The target is an O-methyltransferase from Mycobacterium, possibly just one domain of it. The site combines a β-strand available for backbone pairing with neighbouring helices that offer hydrophobic side chains and arginines.

Target sequence: MTPADEFAQQKVALTGVSETALLTLNARAAEARRRDPIIEDPMAVRLVDSIDFDFAKFGPTRQDIALRALAFDTRALAYLNKHPSATVVALAEGLQTSFWRLDSALPGKKFRWLTVDLPPIIDIRKRLLPNSPRVSVCAQSALDYGWMDSVDTSGGVFITAEGLLMYLEPDQALDLIAQCAKQISRHSVAL

Starting minibinder, 93 residues: SSSSASFSDGNGVEITFRLKDDAGEERQTTLELSIDQDGDRRTLDLIWKYDDDGNVEEITSDLDSSFFFFLEYDPDEGSLTLANLDGDEVTYR

Structure prediction before any mutation:
């Protein structure tokens, strides 16, 4: 129900989304709703409100998930303060909402964002999250290294993978890291 | 496929990615990143743990569980930093 529908009047049912992505999203949204939250994530709240899923099945939410998001934001902000025109690449980004948290924390910065994920996730993100000219998408596996061709390295690059490596065979994880180092940093890596 | 990879910049820096088979331990396999710079060696390990059915149960680091992986390129220094969420990091130039 996406082609003619410019408004999210009804909740969206999901396919191809892991329960881990939904659990972590719900935890961030729950934290954002607290009276004195450790992170502010209005986009996570909007996603939870827009998705047709029984989030109550996860039980009480965990604040340690929100603490991980805070730790991520702290590191990303330190990097982006040094490299305000850098490209951030979020591999297997799922339902994460980091761009909007960082953009709110760094008004007037020019950093760019590249989401790399499979088509079902990219479709959901396009339907439920706001467009931005600074946010690009690549609808493919992180292991299909063509996404690297879209990355402008001149202002710096910050690549992150959240909850990805646990789904890869160890030699796939090694290859991903080696290819990132080779292609993004212009260093060669022998395998 | 290869179980290891290495890189040397000719300035006394060597980076090695090594896949280690820990068959004598719990069901686990280790990806070791080590950097040796002027005799100063630093190591970051990612550890795959498997359940009794051979499925991946957990990925952790030897210092703490790491849900995040970071790779940062500094265009001013021409350097690459690999890091986890706990602040463990190695930098290569």

All structures here are computed, and every verdict on binding comes from a predicted interface score, not a measurement. Each candidate is made from, and compared with, the parent sequence, meaning the best design so far.

## Candidate 1: S4W

Binder S4, on the first strand, grazes target A190 and L191. Tryptophan here is predicted to be harmless but no help. The ring finds no steady partner, which probably explains the indifference.

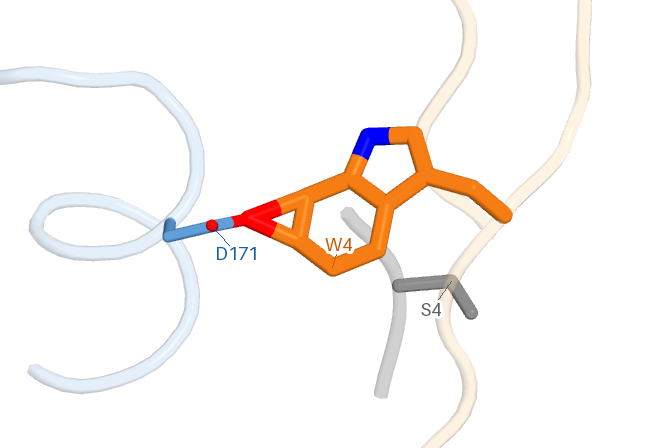
S4W near target D171, with the old binder laid onto the new pose, the old side chain gray, the new one orange and target residues blue. In every panel, a dashed line is a polar contact in that particular model; the text counts only contacts that most of the models share.

## Candidate 2: F68Y/F69Q/E72V

Binder loop residue F68 touches target R68, F72 and E162. On the fifth strand, F69 pairs its backbone with target A161 and contacts L165 and I177, while binder E72 salt-bridges target R75 and meets Y79 and F158. Predicted affinity is far lower, and no reliable pose emerges. Losing both a hydrophobic contact and a charge pair could explain this, but the effects cannot be separated.

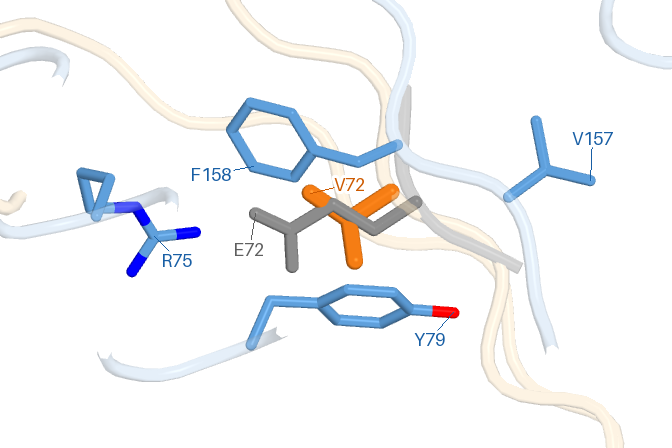
E72V with target R75, Y79, V157 and F158.

## Candidate 3: F70E/Y73F/L80N

On the binder's fifth strand, F70 covers target F72, R75, F158 and T160, and Y73 makes backbone hydrogen bonds to target V157 and Y79. Sixth-strand L80 touches target A181 and S185. The score is essentially unchanged, so the parent sequence stays. E70 salt-bridges target R75, F73 keeps the backbone bonds, and N80 hydrogen-bonds to target S185. New polar interactions may offset the lost packing.

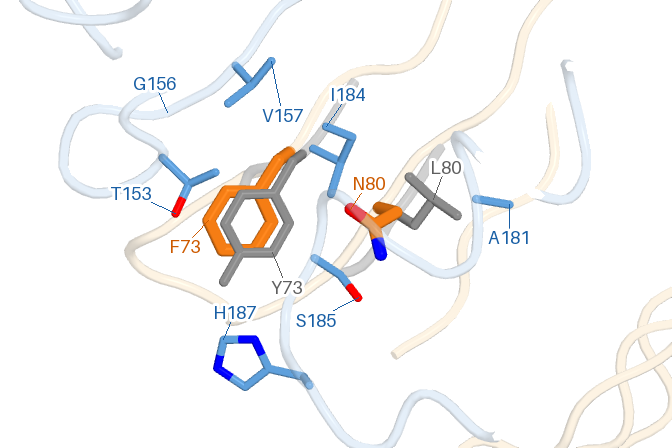
Y73F and L80N with target T153, V157, A181 and S185.

## Candidate 4: L31V/Y73M/L85F

Binder L31, on the third strand, rests against target L174. Y73 pairs with target V157, and loop residue L85 meets target R68, A71 and F72. This candidate is expected to be a weaker binder. Its placement is too uncertain for contacts to identify the cause.

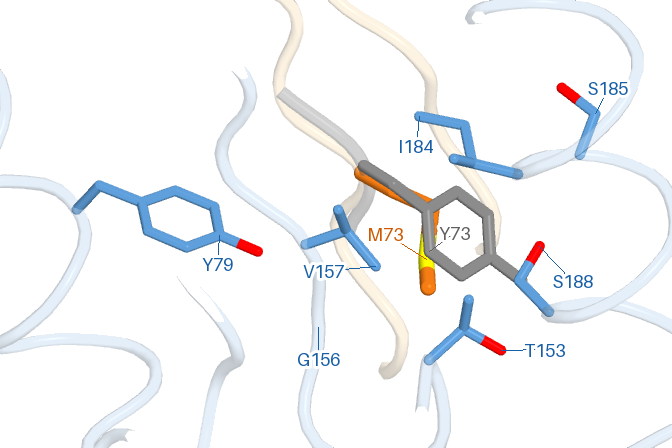
Y73M with target Y79, V157, I184 and S185.

## Candidate 5: F69Q

This isolates the substitution of binder F69, whose ring lies against target L165 and I177. It is predicted to be harmful, and the complex has no dependable pose. Glutamine could still pair through its backbone, so the likely problem is a polar amide in hydrophobic surroundings.

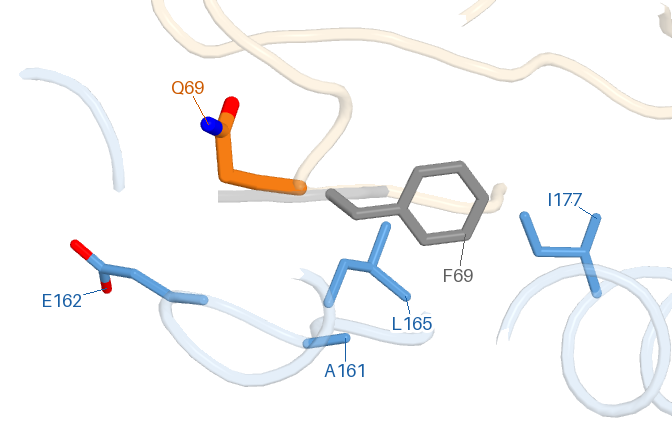
F69Q with target A161, E162, L165 and I177.

## Candidate 6: E58P

E58 sits in the loop just before the binder's helix, with no steady target contact. Proline is predicted to be helpful, and this becomes the parent sequence. P58 makes no steady contact either, but binder T60 gains a backbone hydrogen bond to target R62, L63 reaches target R68, and W48 meets target M166, while L85 leaves target F72. Proline's restricted backbone may help position the helix.

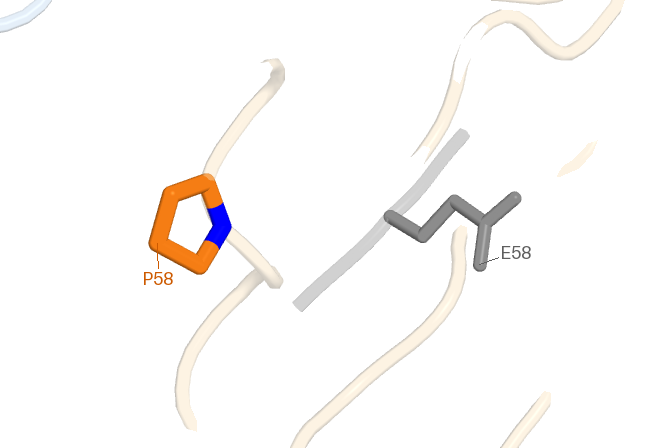
E58P, with the old binder laid onto the new pose and no target residue close enough to draw.

## Candidate 7: L71F

Binder L71, on the fifth strand, pairs with target I159 and contacts both I159 and C180. Predicted affinity is about the same, and the substitution is set aside. The ring additionally reaches target A181, I184 and S185, but the binder's helix loses contacts with target R62 and R68, perhaps cancelling the gain.

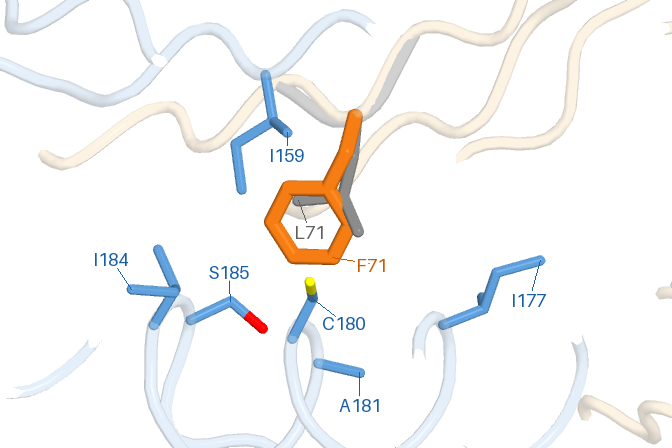
L71F with target I159, C180, A181, I184 and S185.

## Candidate 8: A5L/F7I/T60I/S61A

The binder's first-strand A5 and F7 touch target L191 and V189, respectively. In its helix, T60 makes a backbone hydrogen bond to target R62, which S61 brushes. Together the substitutions are predicted to be harmless, without displacing the parent sequence. L5 adds target L174, I7 keeps V189, and I60 trades the hydrogen bond for contact with target L23, apparently an even exchange.

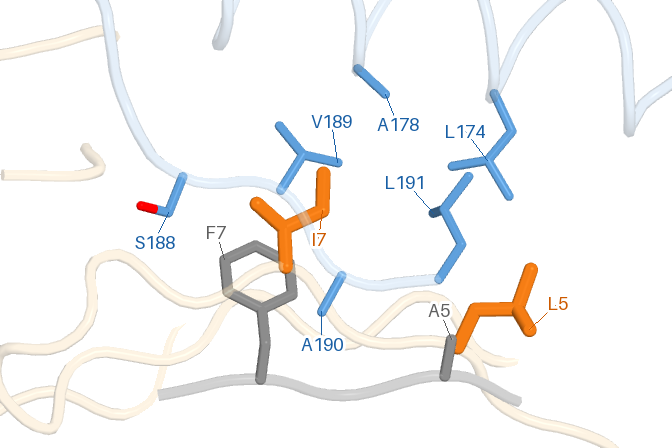
F7I and A5L with target L174, V189 and L191, the old binder laid onto the new pose.

## Candidate 9: F70P

Binder F70 lies between two backbone-paired residues, its ring against target F72, R75, F158 and T160. The proline variant is expected to be a much weaker binder and cannot be placed reliably. Since glutamate is tolerated here in candidate 3, distortion of the pairing strand is a likelier cause than loss of the ring alone.

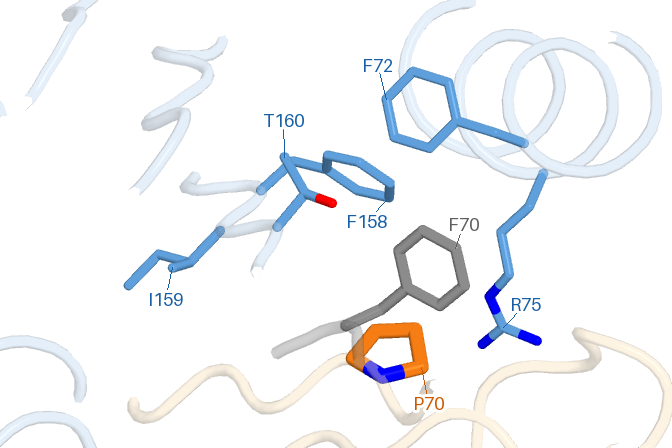
F70P laid onto the earlier design's pose, with target F72, R75, F158 and T160.

## Candidate 10: F7I/L63F/F67Y/S79T

Binder F7 touches target V189, helix residue L63 meets target R68, and sixth-strand S79 skims target H187. Loop residue F67 contacts target E162, G163 and M166. Predicted affinity hardly moves, and nothing is carried forward. I7 adds target H187 and S188, F63 stays against R68, and Y67 keeps its partners while adding R68. These fairly conservative substitutions seem to preserve the existing packing.

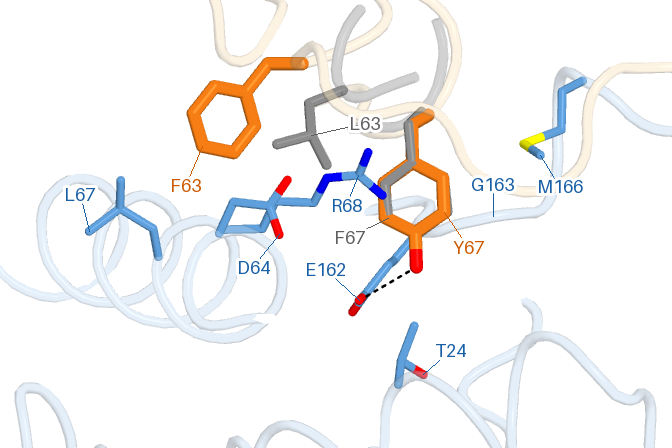
F67Y and L63F with target R68, E162, G163 and M166.

## Candidate 11: Y92F

Y92, on the binder's seventh strand, leans against target H187. Removing its hydroxyl is neutral by the score, leaving the parent sequence in place. F92 keeps the contact, suggesting that the ring is sufficient.

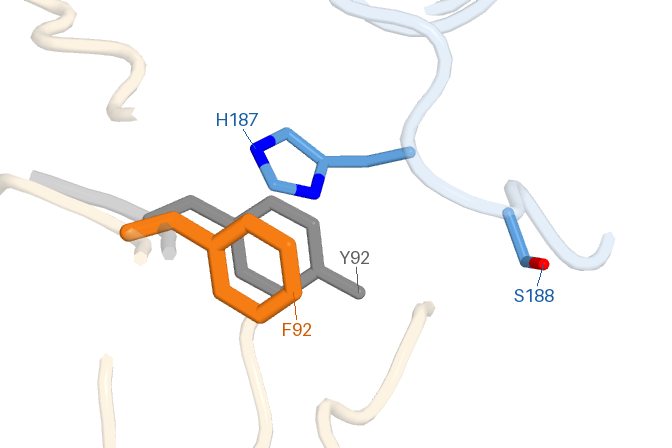
Y92F with target H187 and S188.

## Candidate 12: F7L/S61T/L71F/Y92F

Binder F7 touches target V189, S61 grazes target R62, L71 sits against target I159 and C180, and Y92 meets target H187. The combination is superior by the score and becomes the parent sequence. L7 adds target A181, F71 adds A181 and I184, T61 stays peripheral, and F92 keeps H187. L71F and Y92F are each neutral alone, so the gain may come from the other substitutions or from L7 and F71 packing jointly on the same target helix.

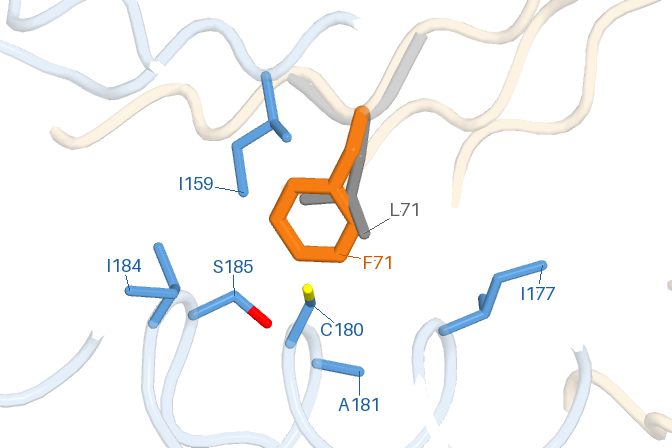
L71F with target I159, C180, A181 and I184.

## Candidate 13: S2D/L33I/V56P

Binder S2 has no steady partner, third-strand L33 touches target I177, and loop residue V56 lightly brushes target M166. Predicted affinity is higher, and all three substitutions enter the parent sequence. I33 keeps I177, while D2 and P56 make no lasting contact. Binder L7 gains target K182, Y73 gains target I184, and F71 shifts from I184 to I177. Loop stiffening or subtle repacking may contribute, but the contacts single out no cause.

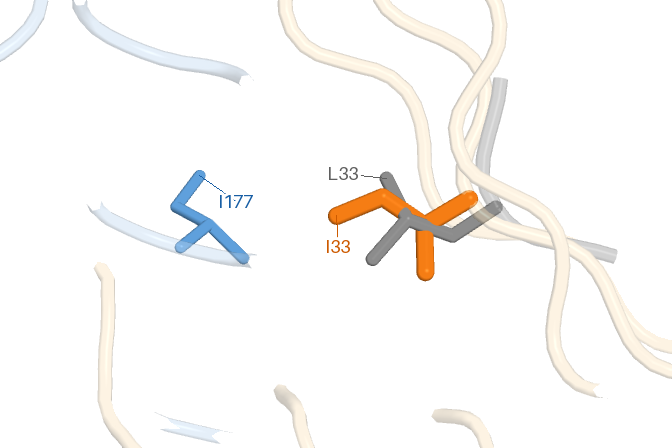
L33I with target I177.

## Candidate 14: A5V/T60A/F68Y

Binder A5 now grazes target L174 and A178, T60 has no steady contact, and F68 lies against target R68 and E162. This candidate is inferior by the score. That is despite V5 packing against target L174 and L191, A60 reaching target T20, and Y68 hydrogen-bonding to E162. Binder L7, F17 and I33 lose target K182, A178 and I177, respectively, which may outweigh those gains.

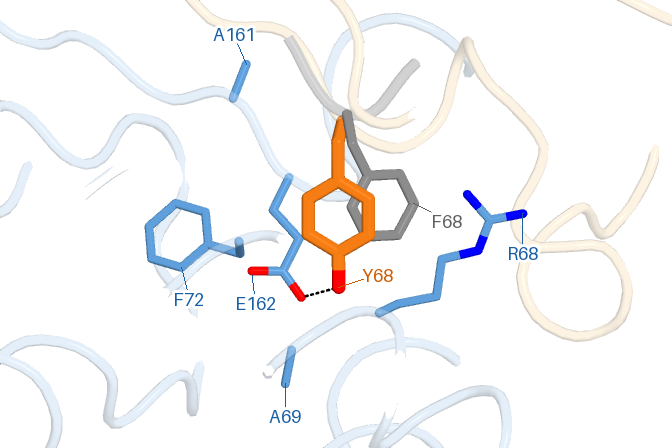
F68Y with target R68, F72 and E162.

## Candidate 15: S65N/F67D/F69M

Binder loop residue S65 lacks a steady partner, F67 covers target L165 and M166, and F69 contacts target L165 and I177. The set is predicted to be very harmful. N65 remains unengaged and M69 keeps the old contacts, while D67 salt-bridges target R68 but loses L165. A charge beside this hydrophobic patch is a plausible cause, though it is not tested alone.

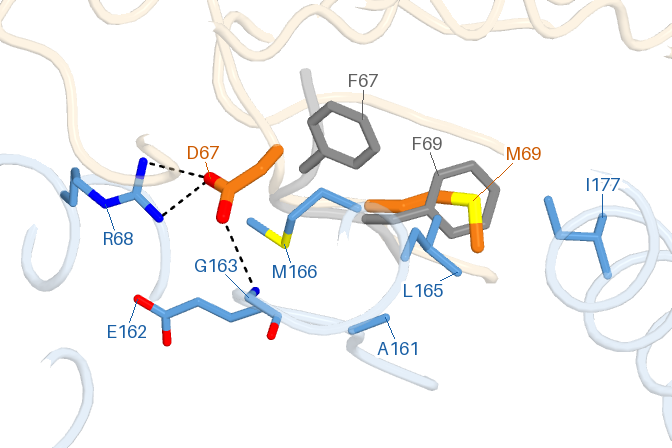
F69M and F67D with target R68, L165, M166 and I177.

## Candidate 16: F68Y

Here the only change is a hydroxyl on binder F68, beside target R68 and E162. Predicted affinity is lower. Y68 keeps both partners, without a hydrogen bond, and the losses at target K182, A178 and I177 recur. The hydroxyl may disturb how the binder sits, and could account for candidate 14 as well.

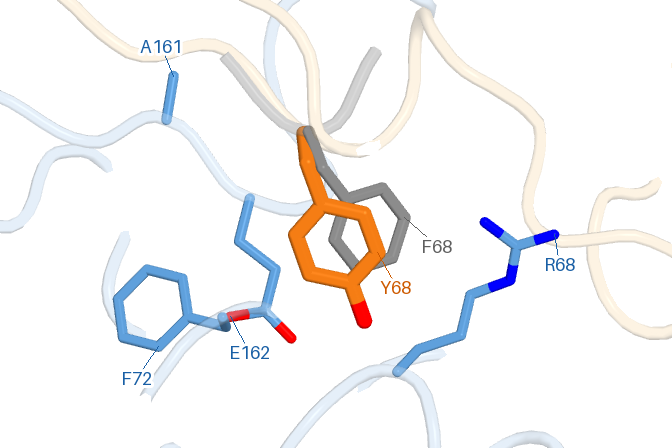
F68Y with target R68, F72, A161 and E162.

## Candidate 17: L7M/F69L/F71H

Binder L7 touches target A181 and K182, F69 meets target L165 and I177, and F71 lies among target I159, I177 and C180. A far weaker binder is expected. The pose shifts: M7 moves to target A178, V189 and L191, L69 keeps its partners, and H71 loses I177 while hydrogen-bonding to target S185. Binder F17 and L19 also lose contacts. Polar histidine in a hydrophobic pocket is the leading suspect, although the other substitutions may contribute.

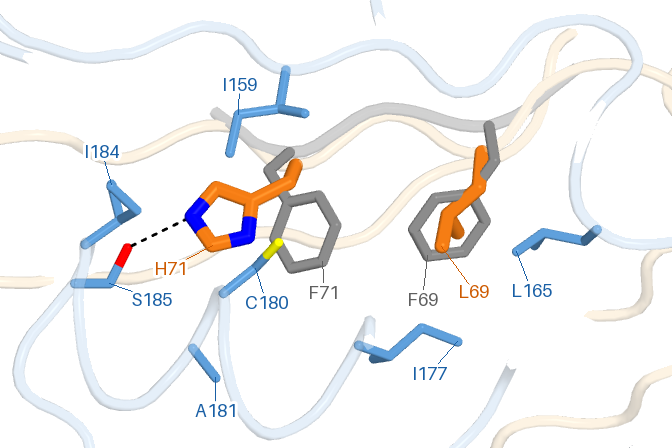
F71H and F69L with target I159, L165, I177, C180 and S185.

## Candidate 18: F69M

Binder F69, against target L165 and I177, now changes alone to methionine. This is predicted to be harmless, and the parent sequence stands. M69 loses I177 but keeps L165 and the backbone pairing with target A161. Set beside glutamine, this suggests that hydrophobicity matters more here than aromaticity. It also points to F67D, S65N or their combination with M69 as the trouble in candidate 15.

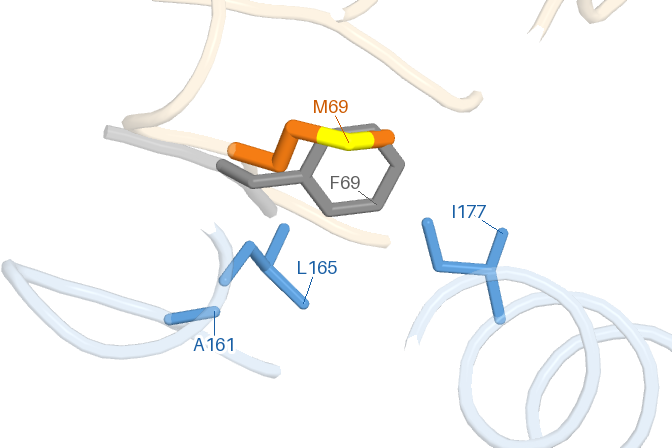
F69M with target A161, L165 and I177.

## The final design

The best design is candidate 13, carrying S2D/F7L/L33I/V56P/E58P/S61T/L71F/Y92F. Its interface is confidently modelled, and its predicted affinity is far higher than the starting design's.

Final sequence: SDSSASLSDGNGVEITFRLKDDAGEERQTTLEISIDQDGDRRTLDLIWKYDDDGNPEPITTDLDSSFFFFFEYDPDEGSLTLANLDGDEVTFR

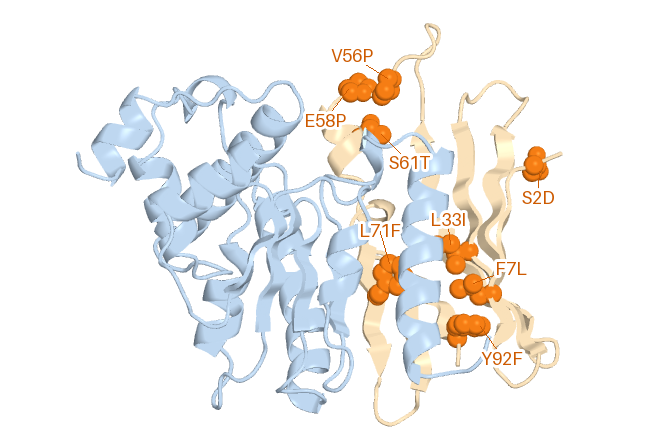
The whole final complex, with the target pale blue, the binder pale orange and side chains that differ from the start as orange spheres.

## What this target wants

The predictions favor an intact binder strand whose positions 69, 71 and 73 pair with target A161, I159 and V157. Position 69 suits a hydrophobic side chain, phenylalanine or methionine, and 71 suits phenylalanine or leucine. Just before the strand, they favor an aromatic at 67, against target M166, and phenylalanine over tyrosine at 68.

Binder L7, F17, L19, L31, I33, W48 and L80 form a hydrophobic face against the target helix running from P170, with W48 also hydrogen-bonding to the target backbone. Binder E72 and E89 supply negative charges for target R75. Prolines at binder loop positions 58 and 56 accompany predicted gains, though only 58 is tested alone.

The predictions argue against proline at 70, glutamine at 69 and, less certainly, aspartate at 67 or histidine at 71. A new hydrogen bond or salt bridge is not enough to raise predicted affinity in the candidates that give up hydrophobic packing alongside it.